Mutating a nanobody against a DUF6922 domain-containing protein

The target is a DUF6922 domain-containing protein from unclassified Spirochaetota.

Target sequence: MLYNFSMDSWINNLSPELFWDVLQSEINPEKHERWLVERVLQRGRWEDWLLVRANYGKNRLRNLSPQLKLDPKAENFLKIYCGT

Starting nanobody, numbered sequentially along the chain: QVQLQESGGGLVQAGGSLTLSCAVSGLSISTTNIGWFRQAPGKEREFVAAIRYSGGTTYYTDSVKGRFTISRDNAKNTVFLQMNSLKPEDTAVYYCAAPRVPGQPSDEPYDDGGYWGQGTQVTVSS

The predicted pose of the binder on its target:
Amino acid sequence: MLYNFSMDSWINNLSPELFWDVLQSEINPEKHERWLVERVLQRGRWEDWLLVRANYGKNRLRNLSPQLKLDPKAENFLKIYCGT
Amino acid sequence: QVQLQESGGGLVQAGGSLTLSCAVSGLSISTTNIGWFRQAPGKEREFVAAIRYSGGTTYYTDSVKGRFTISRDNAKNTVFLQMNSLKPEDTAVYYCAAPRVPGQPSDEPYDDGGYWGQGTQVTVSS
């Protein structure tokens, strides 16, 4: 059995309206990382971004960035965060 | 063929009320979450409220909490948005939406968010 209470608990701290179309309890941050990062960057609050940043980290978000379909504002924000 | 049709929009004075309807065909709202979004001129479309098909859980954006109430009538396959204490900043085209993959996140997220209605104009004058 894996101890993953911190990863599961941080999903529960995200703004609940982000999950209007899905079951929040079914979101797996490893399996659904693209969906989750896209949702937070495009519809999340600053607090939601802080949770994503803290739990994924810059290197993982940088590696994920080319796979994301983001609007121009969210794309530019992530590029600035990840750096060159 | 899935279709969502909004109605009930119009012109109302600040402080007034309107009830929007979202009539759905081609799928059952008893198995589909329904959301309301709005888009003011020159702004991005934003989330307003949603209701889940199971358990009736509701969600609201902060600016409408306590003023707007989402509800459903499964027999009519229709979702309603009761808008009270309307403000000029509520002026927008209101859209209802259903997710393309109800109840589960997609491995391939979509930008369009699923099925959308044509929208109904709400104008709140001061």
């Amino acid at each position: 059995m894996l101890y993953n209470f911190s990863m599961d608990s941080w999903i529960n701290n995200l703004s609940p309206e982000l999950f209007w179309d899905v079951l929040q309890s079914e979101i797996n941050p490893e399996k659904h990382e693209r969906w989750l990062v896209e949702r937070v960057l495009q519809r999340g609050r600053w607090e939601d971004w802080l949770l994503v940043r803290a739990n994924y980290g810059k290197n993982r978000l940088r590696n994920l960035s080319p796979q994301l379909k983001l609007d121009p504002k969210a794309e530019n924000f992530l590029k600035i965060y990840c750096g060159t | 063929q899935v279709q969502l049709q909004e109605s009930g929009g119009g012109l109302v004075q600040a402080g007034g009320s309107l009830t929007l309807s979202c009539a759905v065909s081609g799928l059952s709202i008893s198995t589909t979450n329904i959301g309301w979004f709005r888009q003011a001129p020159g702004k991005e479309r934003e989330f307003v409220a949603a209701i889940r098909y199971s358990g009736g859980t509701t969600y609201y954006t902060d600016s409408v909490k306590g003023r707007f109430t989402i509800s459903r009538d499964n027999a009519k396959n229709t979702v309603f948005l009761q808008m009270n204490s309307l403000k000029p900043e509520d002026t927008a085209v209101y859209y209802c939406a259903a997710p393309r993959v109800p109840g589960q996140p997609s491995d391939e997220p979509y930008d369009d968010g699923g099925y959308w209605g044509q929208g109904t104009q709400v104008t709140v004058s001061s």

Every structure and binding outcome described here is predicted by computation, and none has been measured.

The first variant carries G103N, in the nanobody's CDR3 loop, and its predicted binding is greatly improved over the starting design. Gly103 only grazes target Asp21, Val22 and Leu23. Asn103 forms backbone-to-backbone hydrogen bonds with Asp21 and Leu23 and also rests against Leu23. Glycine has the same backbone groups, so asparagine probably helps by steadying the loop in a shape that presents them, while adding some surface for packing. This variant becomes the reference, the design on which new mutations are made and against which they are judged.

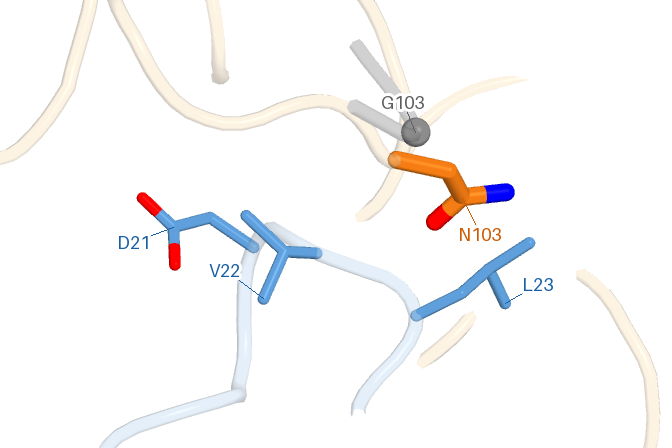
G103N beside target Asp21, Val22 and Leu23, with the old residue in gray, the new side chain in orange and target residues in blue. Dashes in these pictures mark polar contacts in a single prediction; the discussion ignores those that don't recur across predictions.

R52P, in CDR2, is expected to reduce affinity sharply. Arg52 hydrogen-bonds to the target backbone at Phe19, Trp20 and Val22, a job suited to a long side chain tipped with several donors. Proline has no donor, and Pro52 makes no lasting contact. Binder Tyr53 gains packing against target Leu23, but binder Asn33 and Phe37 lose theirs against target Trp20 and Arg43, respectively. The missing hydrogen bonds are the likeliest cause, and Arg52 stays.

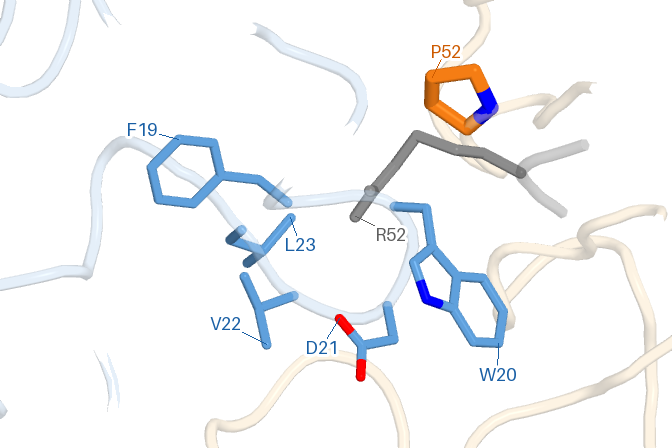
R52P with the target stretch from Phe19 to Leu23.

With N33S, in CDR1, predicted binding is reduced. Asn33 and Ser33 both hydrogen-bond to the backbone of target Trp20 and pack against that residue, so the local contacts do not explain the difference. Elsewhere, binder Tyr110 loses its contact with target Lys69, which may or may not matter. The mutation is set aside.

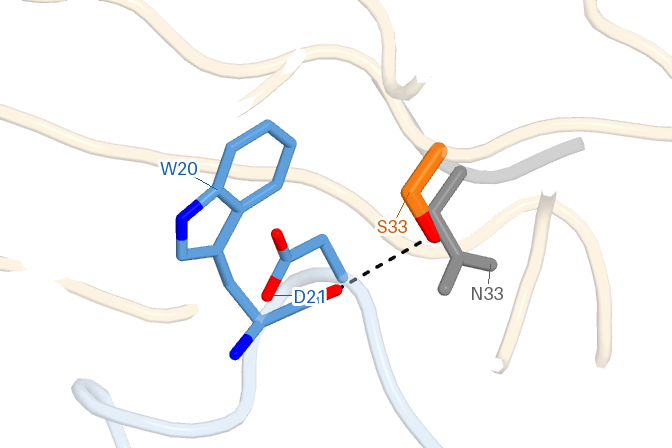
N33S next to target Trp20 and Asp21.

The next variant places P105H in CDR3, and predicted binding is strongly reduced. Pro105 nestles against target Val22, Ile27, His32 and Trp35, whose aliphatic and aromatic surfaces suit its compact, nonpolar ring. With histidine, the nanobody cannot be placed reliably on the target. A larger, more polar ring may fit this patch poorly, and the loop also gives up proline's restraint on its backbone. The reference keeps Pro105.

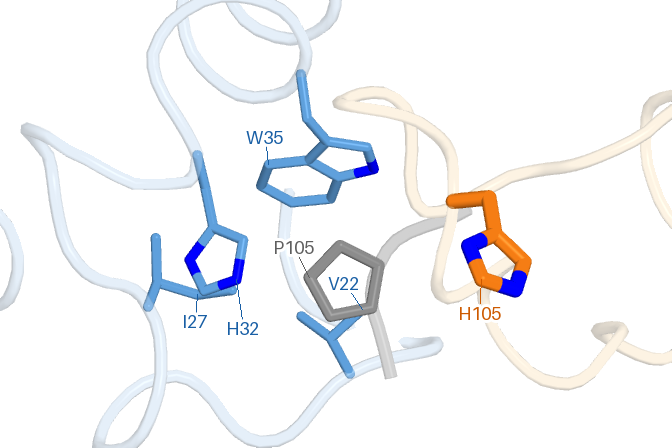
P105H laid onto the reference pose, among target Val22, Ile27, His32 and Trp35.

N103T returns to CDR3 position 103 and is expected to reduce affinity greatly. Thr103 holds no steady contact, so the backbone hydrogen bonds to target Asp21 and Leu23 disappear along with the packing on Leu23. Binder Pro109 also leaves target Lys69. Threonine is small and polar like asparagine, but it branches right beside the backbone, which may disfavor the loop shape those bonds need. Asn103 is retained.

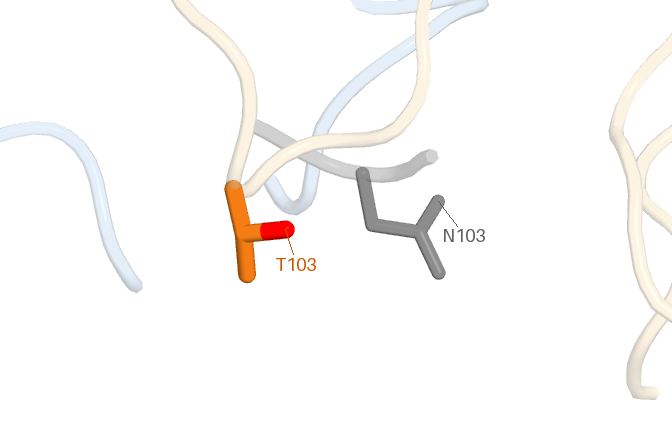
N103T with the reference binder laid onto the variant's pose and no target residue near enough to draw.

In CDR1, N33R leaves predicted binding much reduced. Asn33 reaches the backbone of target Trp20 with a short, neutral amide, whereas the arginine variant gives no trustworthy arrangement of the complex. Arginine can donate hydrogen bonds too, but it may be too long for a site so close to the target. It is not adopted.

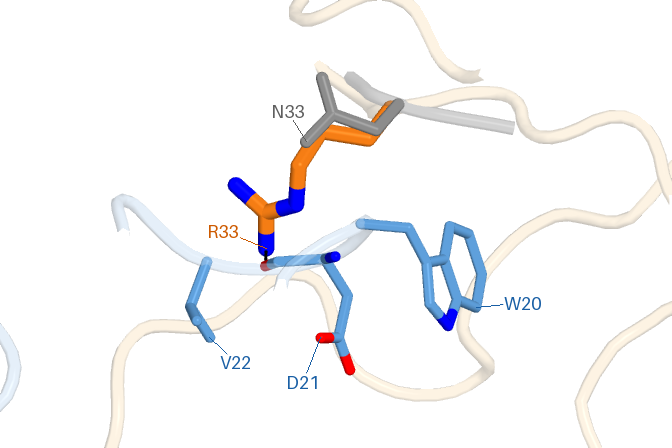
N33R near target Trp20, Asp21 and Val22.

N33L tests leucine at the same position, and predicted binding is greatly reduced. The modelled complex is too uncertain for new contacts to be read. Leucine is close to asparagine in size and shape, but its side chain cannot hydrogen-bond to the backbone of target Trp20, which suggests that filling the space is not enough. Asn33 remains.

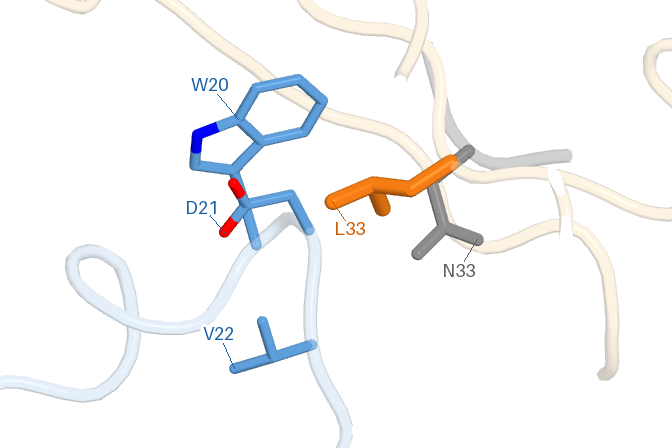
N33L superimposed on the reference pose, with target Trp20, Asp21 and Val22.

P105T, in CDR3, brings a large reduction in predicted binding. Where proline lies against target Val22, Ile27, His32 and Trp35, Thr105 only brushes target Lys31, and the nanobody shifts its position. Binder Tyr110 now meets target Trp35, while binder Asn103 loses both backbone hydrogen bonds and its packing on target Leu23. Since neither histidine nor the much smaller threonine substitutes, proline probably supplies both a nonpolar fit and a rigidity that positions its neighbors. The reference stays as it is.

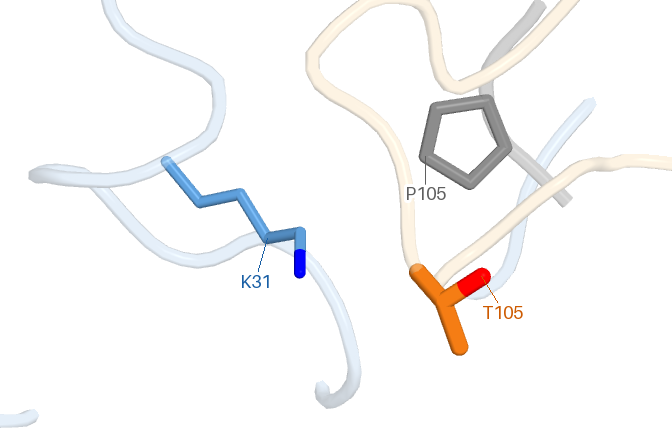
P105T near target Lys31, with the reference binder laid onto the variant's pose.

The CDR2 mutation Y59K is expected to reduce affinity substantially. Tyr59 spreads across target Pro16, Glu17 and Trp20, and with lysine no dependable binding mode emerges. A positive charge might look attractive near Glu17, but a thin, flexible chain probably cannot replace the broad ring that packs against proline and tryptophan. Tyr59 is kept.

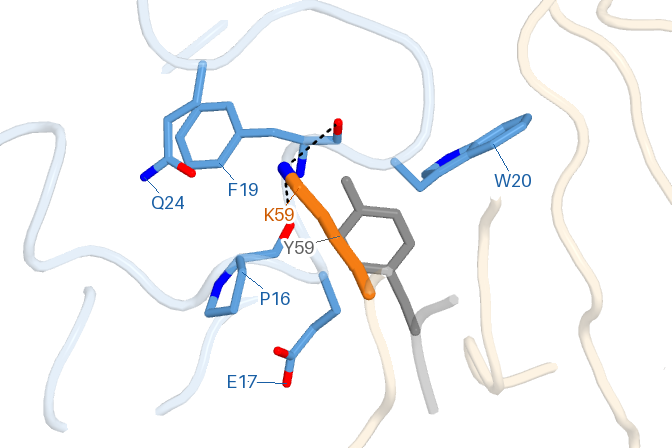
Y59K with target Pro16, Glu17, Phe19, Trp20 and Gln24.

For P109A, in CDR3, predicted binding is sharply reduced. Pro109 leans on target Lys69 in the reference, while Ala109 has no persistent partner, and neighboring binder Tyr110 loses its contact with target Leu70. The lost packing seems modest for so large an effect, so proline may also be holding the loop in shape. The mutation is dropped.

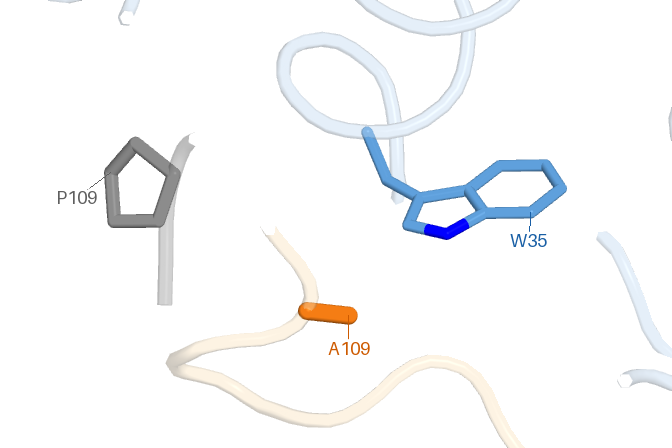
P109A and target Trp35, with the reference binder overlaid on the variant's pose.

G35R, at the end of CDR1, greatly reduces predicted binding. Gly35 lies just within reach of target Trp20, which is surrounded by binder Asn33, Phe37, Phe47, Ala50, Tyr59 and Pro99. The arginine variant has no reliable placement. A plausible reading is that glycine leaves room for the tryptophan and a long, charged side chain takes that room away. Gly35 stays.

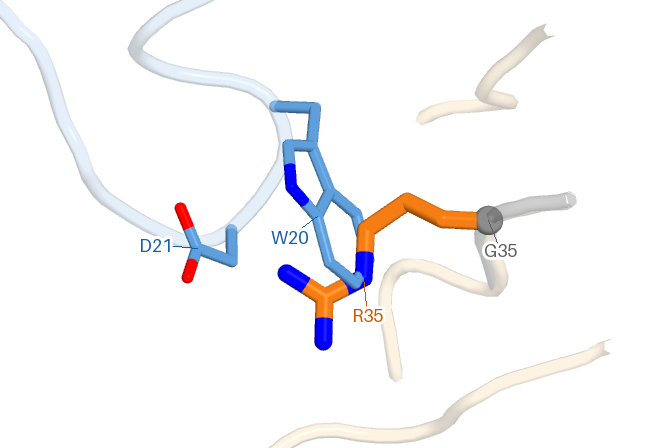
G35R laid onto the reference pose, beside target Trp20 and Asp21.

With Y110S, in CDR3, predicted binding is essentially unchanged. Tyr110 packs against target Lys69 and Leu70, whereas Ser110 makes a backbone hydrogen bond to target Glu38. The new bond may offset the lost packing, or neither may contribute much. With no clear gain, the reference keeps Tyr110.

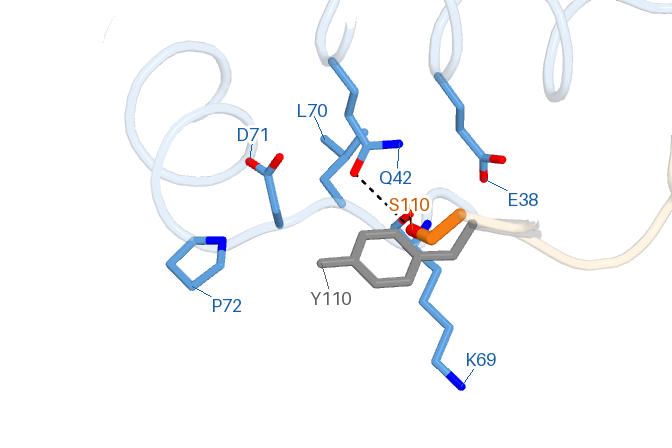
Y110S with target Glu38, Gln42 and the stretch from Lys69 to Pro72.

N103K puts lysine into CDR3 and is expected to reduce affinity by a wide margin. Asn103 pairs with the backbone of target Asp21 and Leu23, but the lysine variant cannot be positioned with confidence. Even with the acidic Asp21 nearby, a long, positive side chain seems a poor substitute, consistent with local shape mattering more here than charge. Asn103 is retained.

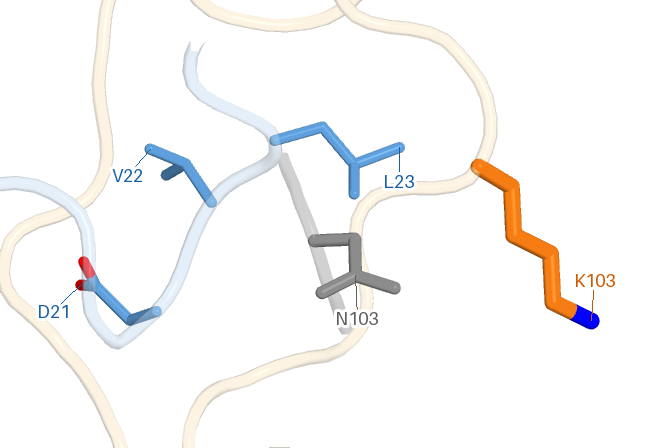
N103K superimposed on the reference pose, with target Asp21, Val22 and Leu23.

The CDR1 variant N33D shows strongly reduced predicted binding. Its complex is too uncertain to inspect, but the chemistry offers an explanation. Aspartate keeps asparagine's shape while losing the amide donor that probably bonds to the backbone of target Trp20, and it brings a negative charge near target Asp21. Of the replacements tried here, serine costs least, and it alone is both small and able to donate a side-chain hydrogen bond. Asn33 stays.

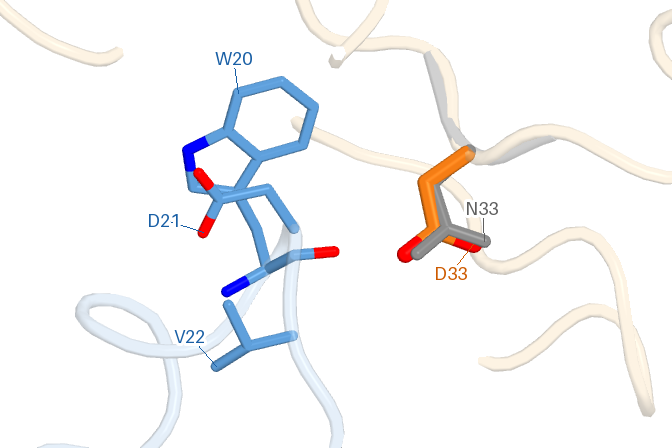
N33D laid onto the reference pose, near target Trp20, Asp21 and Val22.

G114F, in CDR3, is expected to enhance affinity. Gly114 has no stable contact with the target, while Phe114 packs against target Trp20 and Asp21. Its ring probably helps by covering more of a tryptophan that the binder already surrounds. The gain comes despite the loss of a salt bridge between binder Asp112 and target Arg43, and of packing between binder Tyr110 and target Lys69. The reference is now G103N+G114F.

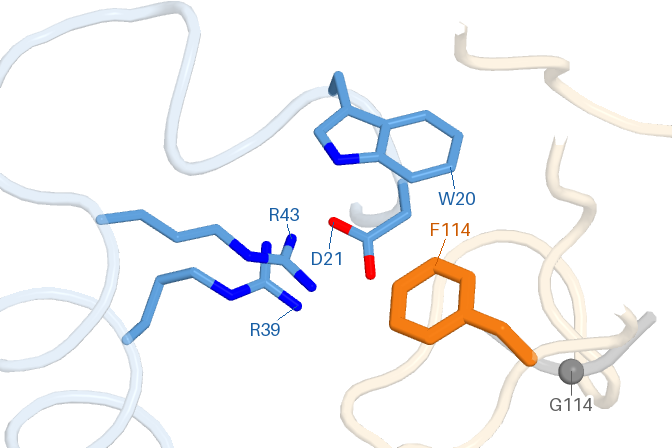
G114F with target Trp20, Asp21, Arg39 and Arg43.

On this reference, the CDR3 mutation N103D leaves predicted binding about the same. Asn103 and Asp103 each form a backbone-to-backbone hydrogen bond with target Asp21 and pack against target Leu23. Both residues are short and readily adopt turn conformations, which may be why they serve where flexible glycine, branched threonine and long lysine do not. The contrast with N33D is useful: bonding at position 103 runs through the binder's backbone, so the side-chain donor appears dispensable. The reference keeps Asn103.

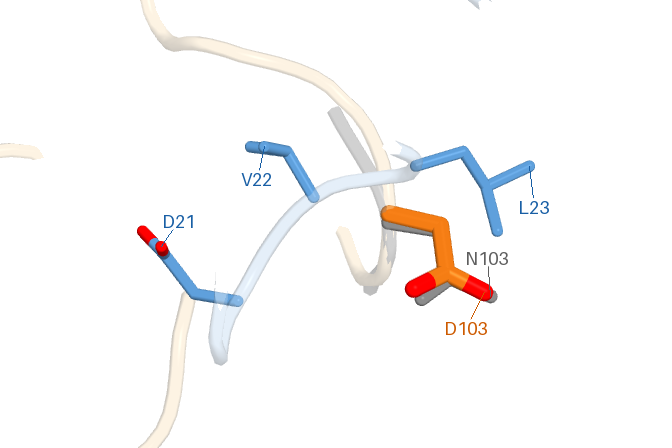
N103D beside target Asp21, Val22 and Leu23.

The best design overall is G103N+G114F, with a confidently modelled interface and predicted binding greatly improved over the start.

Final sequence: QVQLQESGGGLVQAGGSLTLSCAVSGLSISTTNIGWFRQAPGKEREFVAAIRYSGGTTYYTDSVKGRFTISRDNAKNTVFLQMNSLKPEDTAVYYCAAPRVPNQPSDEPYDDGFYWGQGTQVTVSS

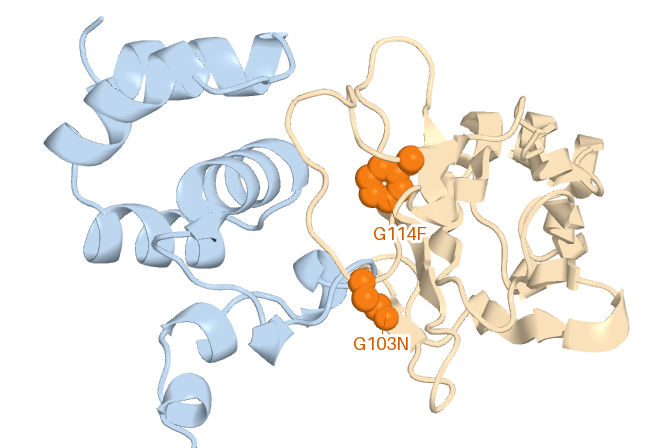
The whole final complex, with the target in pale blue, the binder in pale orange and the G103N+G114F side chains as orange spheres.

The predictions favor a binder that encloses target Trp20 and hydrogen-bonds to the backbone around it. Binder Phe37, Phe47, Ala50, Tyr59, Pro99 and Phe114 supply the enclosure, although only positions 59 and 114 among these are tested, and both do better with an aromatic ring. Glycine at binder position 35 appears to leave the necessary room. For the backbone bonds, the favored binder residues are arginine at 52, the short neutral donor asparagine at 33, and asparagine or aspartate at 103. Proline is favored at binder position 105, against target Val22, Ile27, His32 and Trp35, and at binder position 109, while 110 accepts either tyrosine or serine.

The predictions argue against crowding target Trp20 with long, charged side chains, removing the donors at binder positions 33 and 52, placing threonine or lysine at 103, or replacing the prolines at 105 and 109.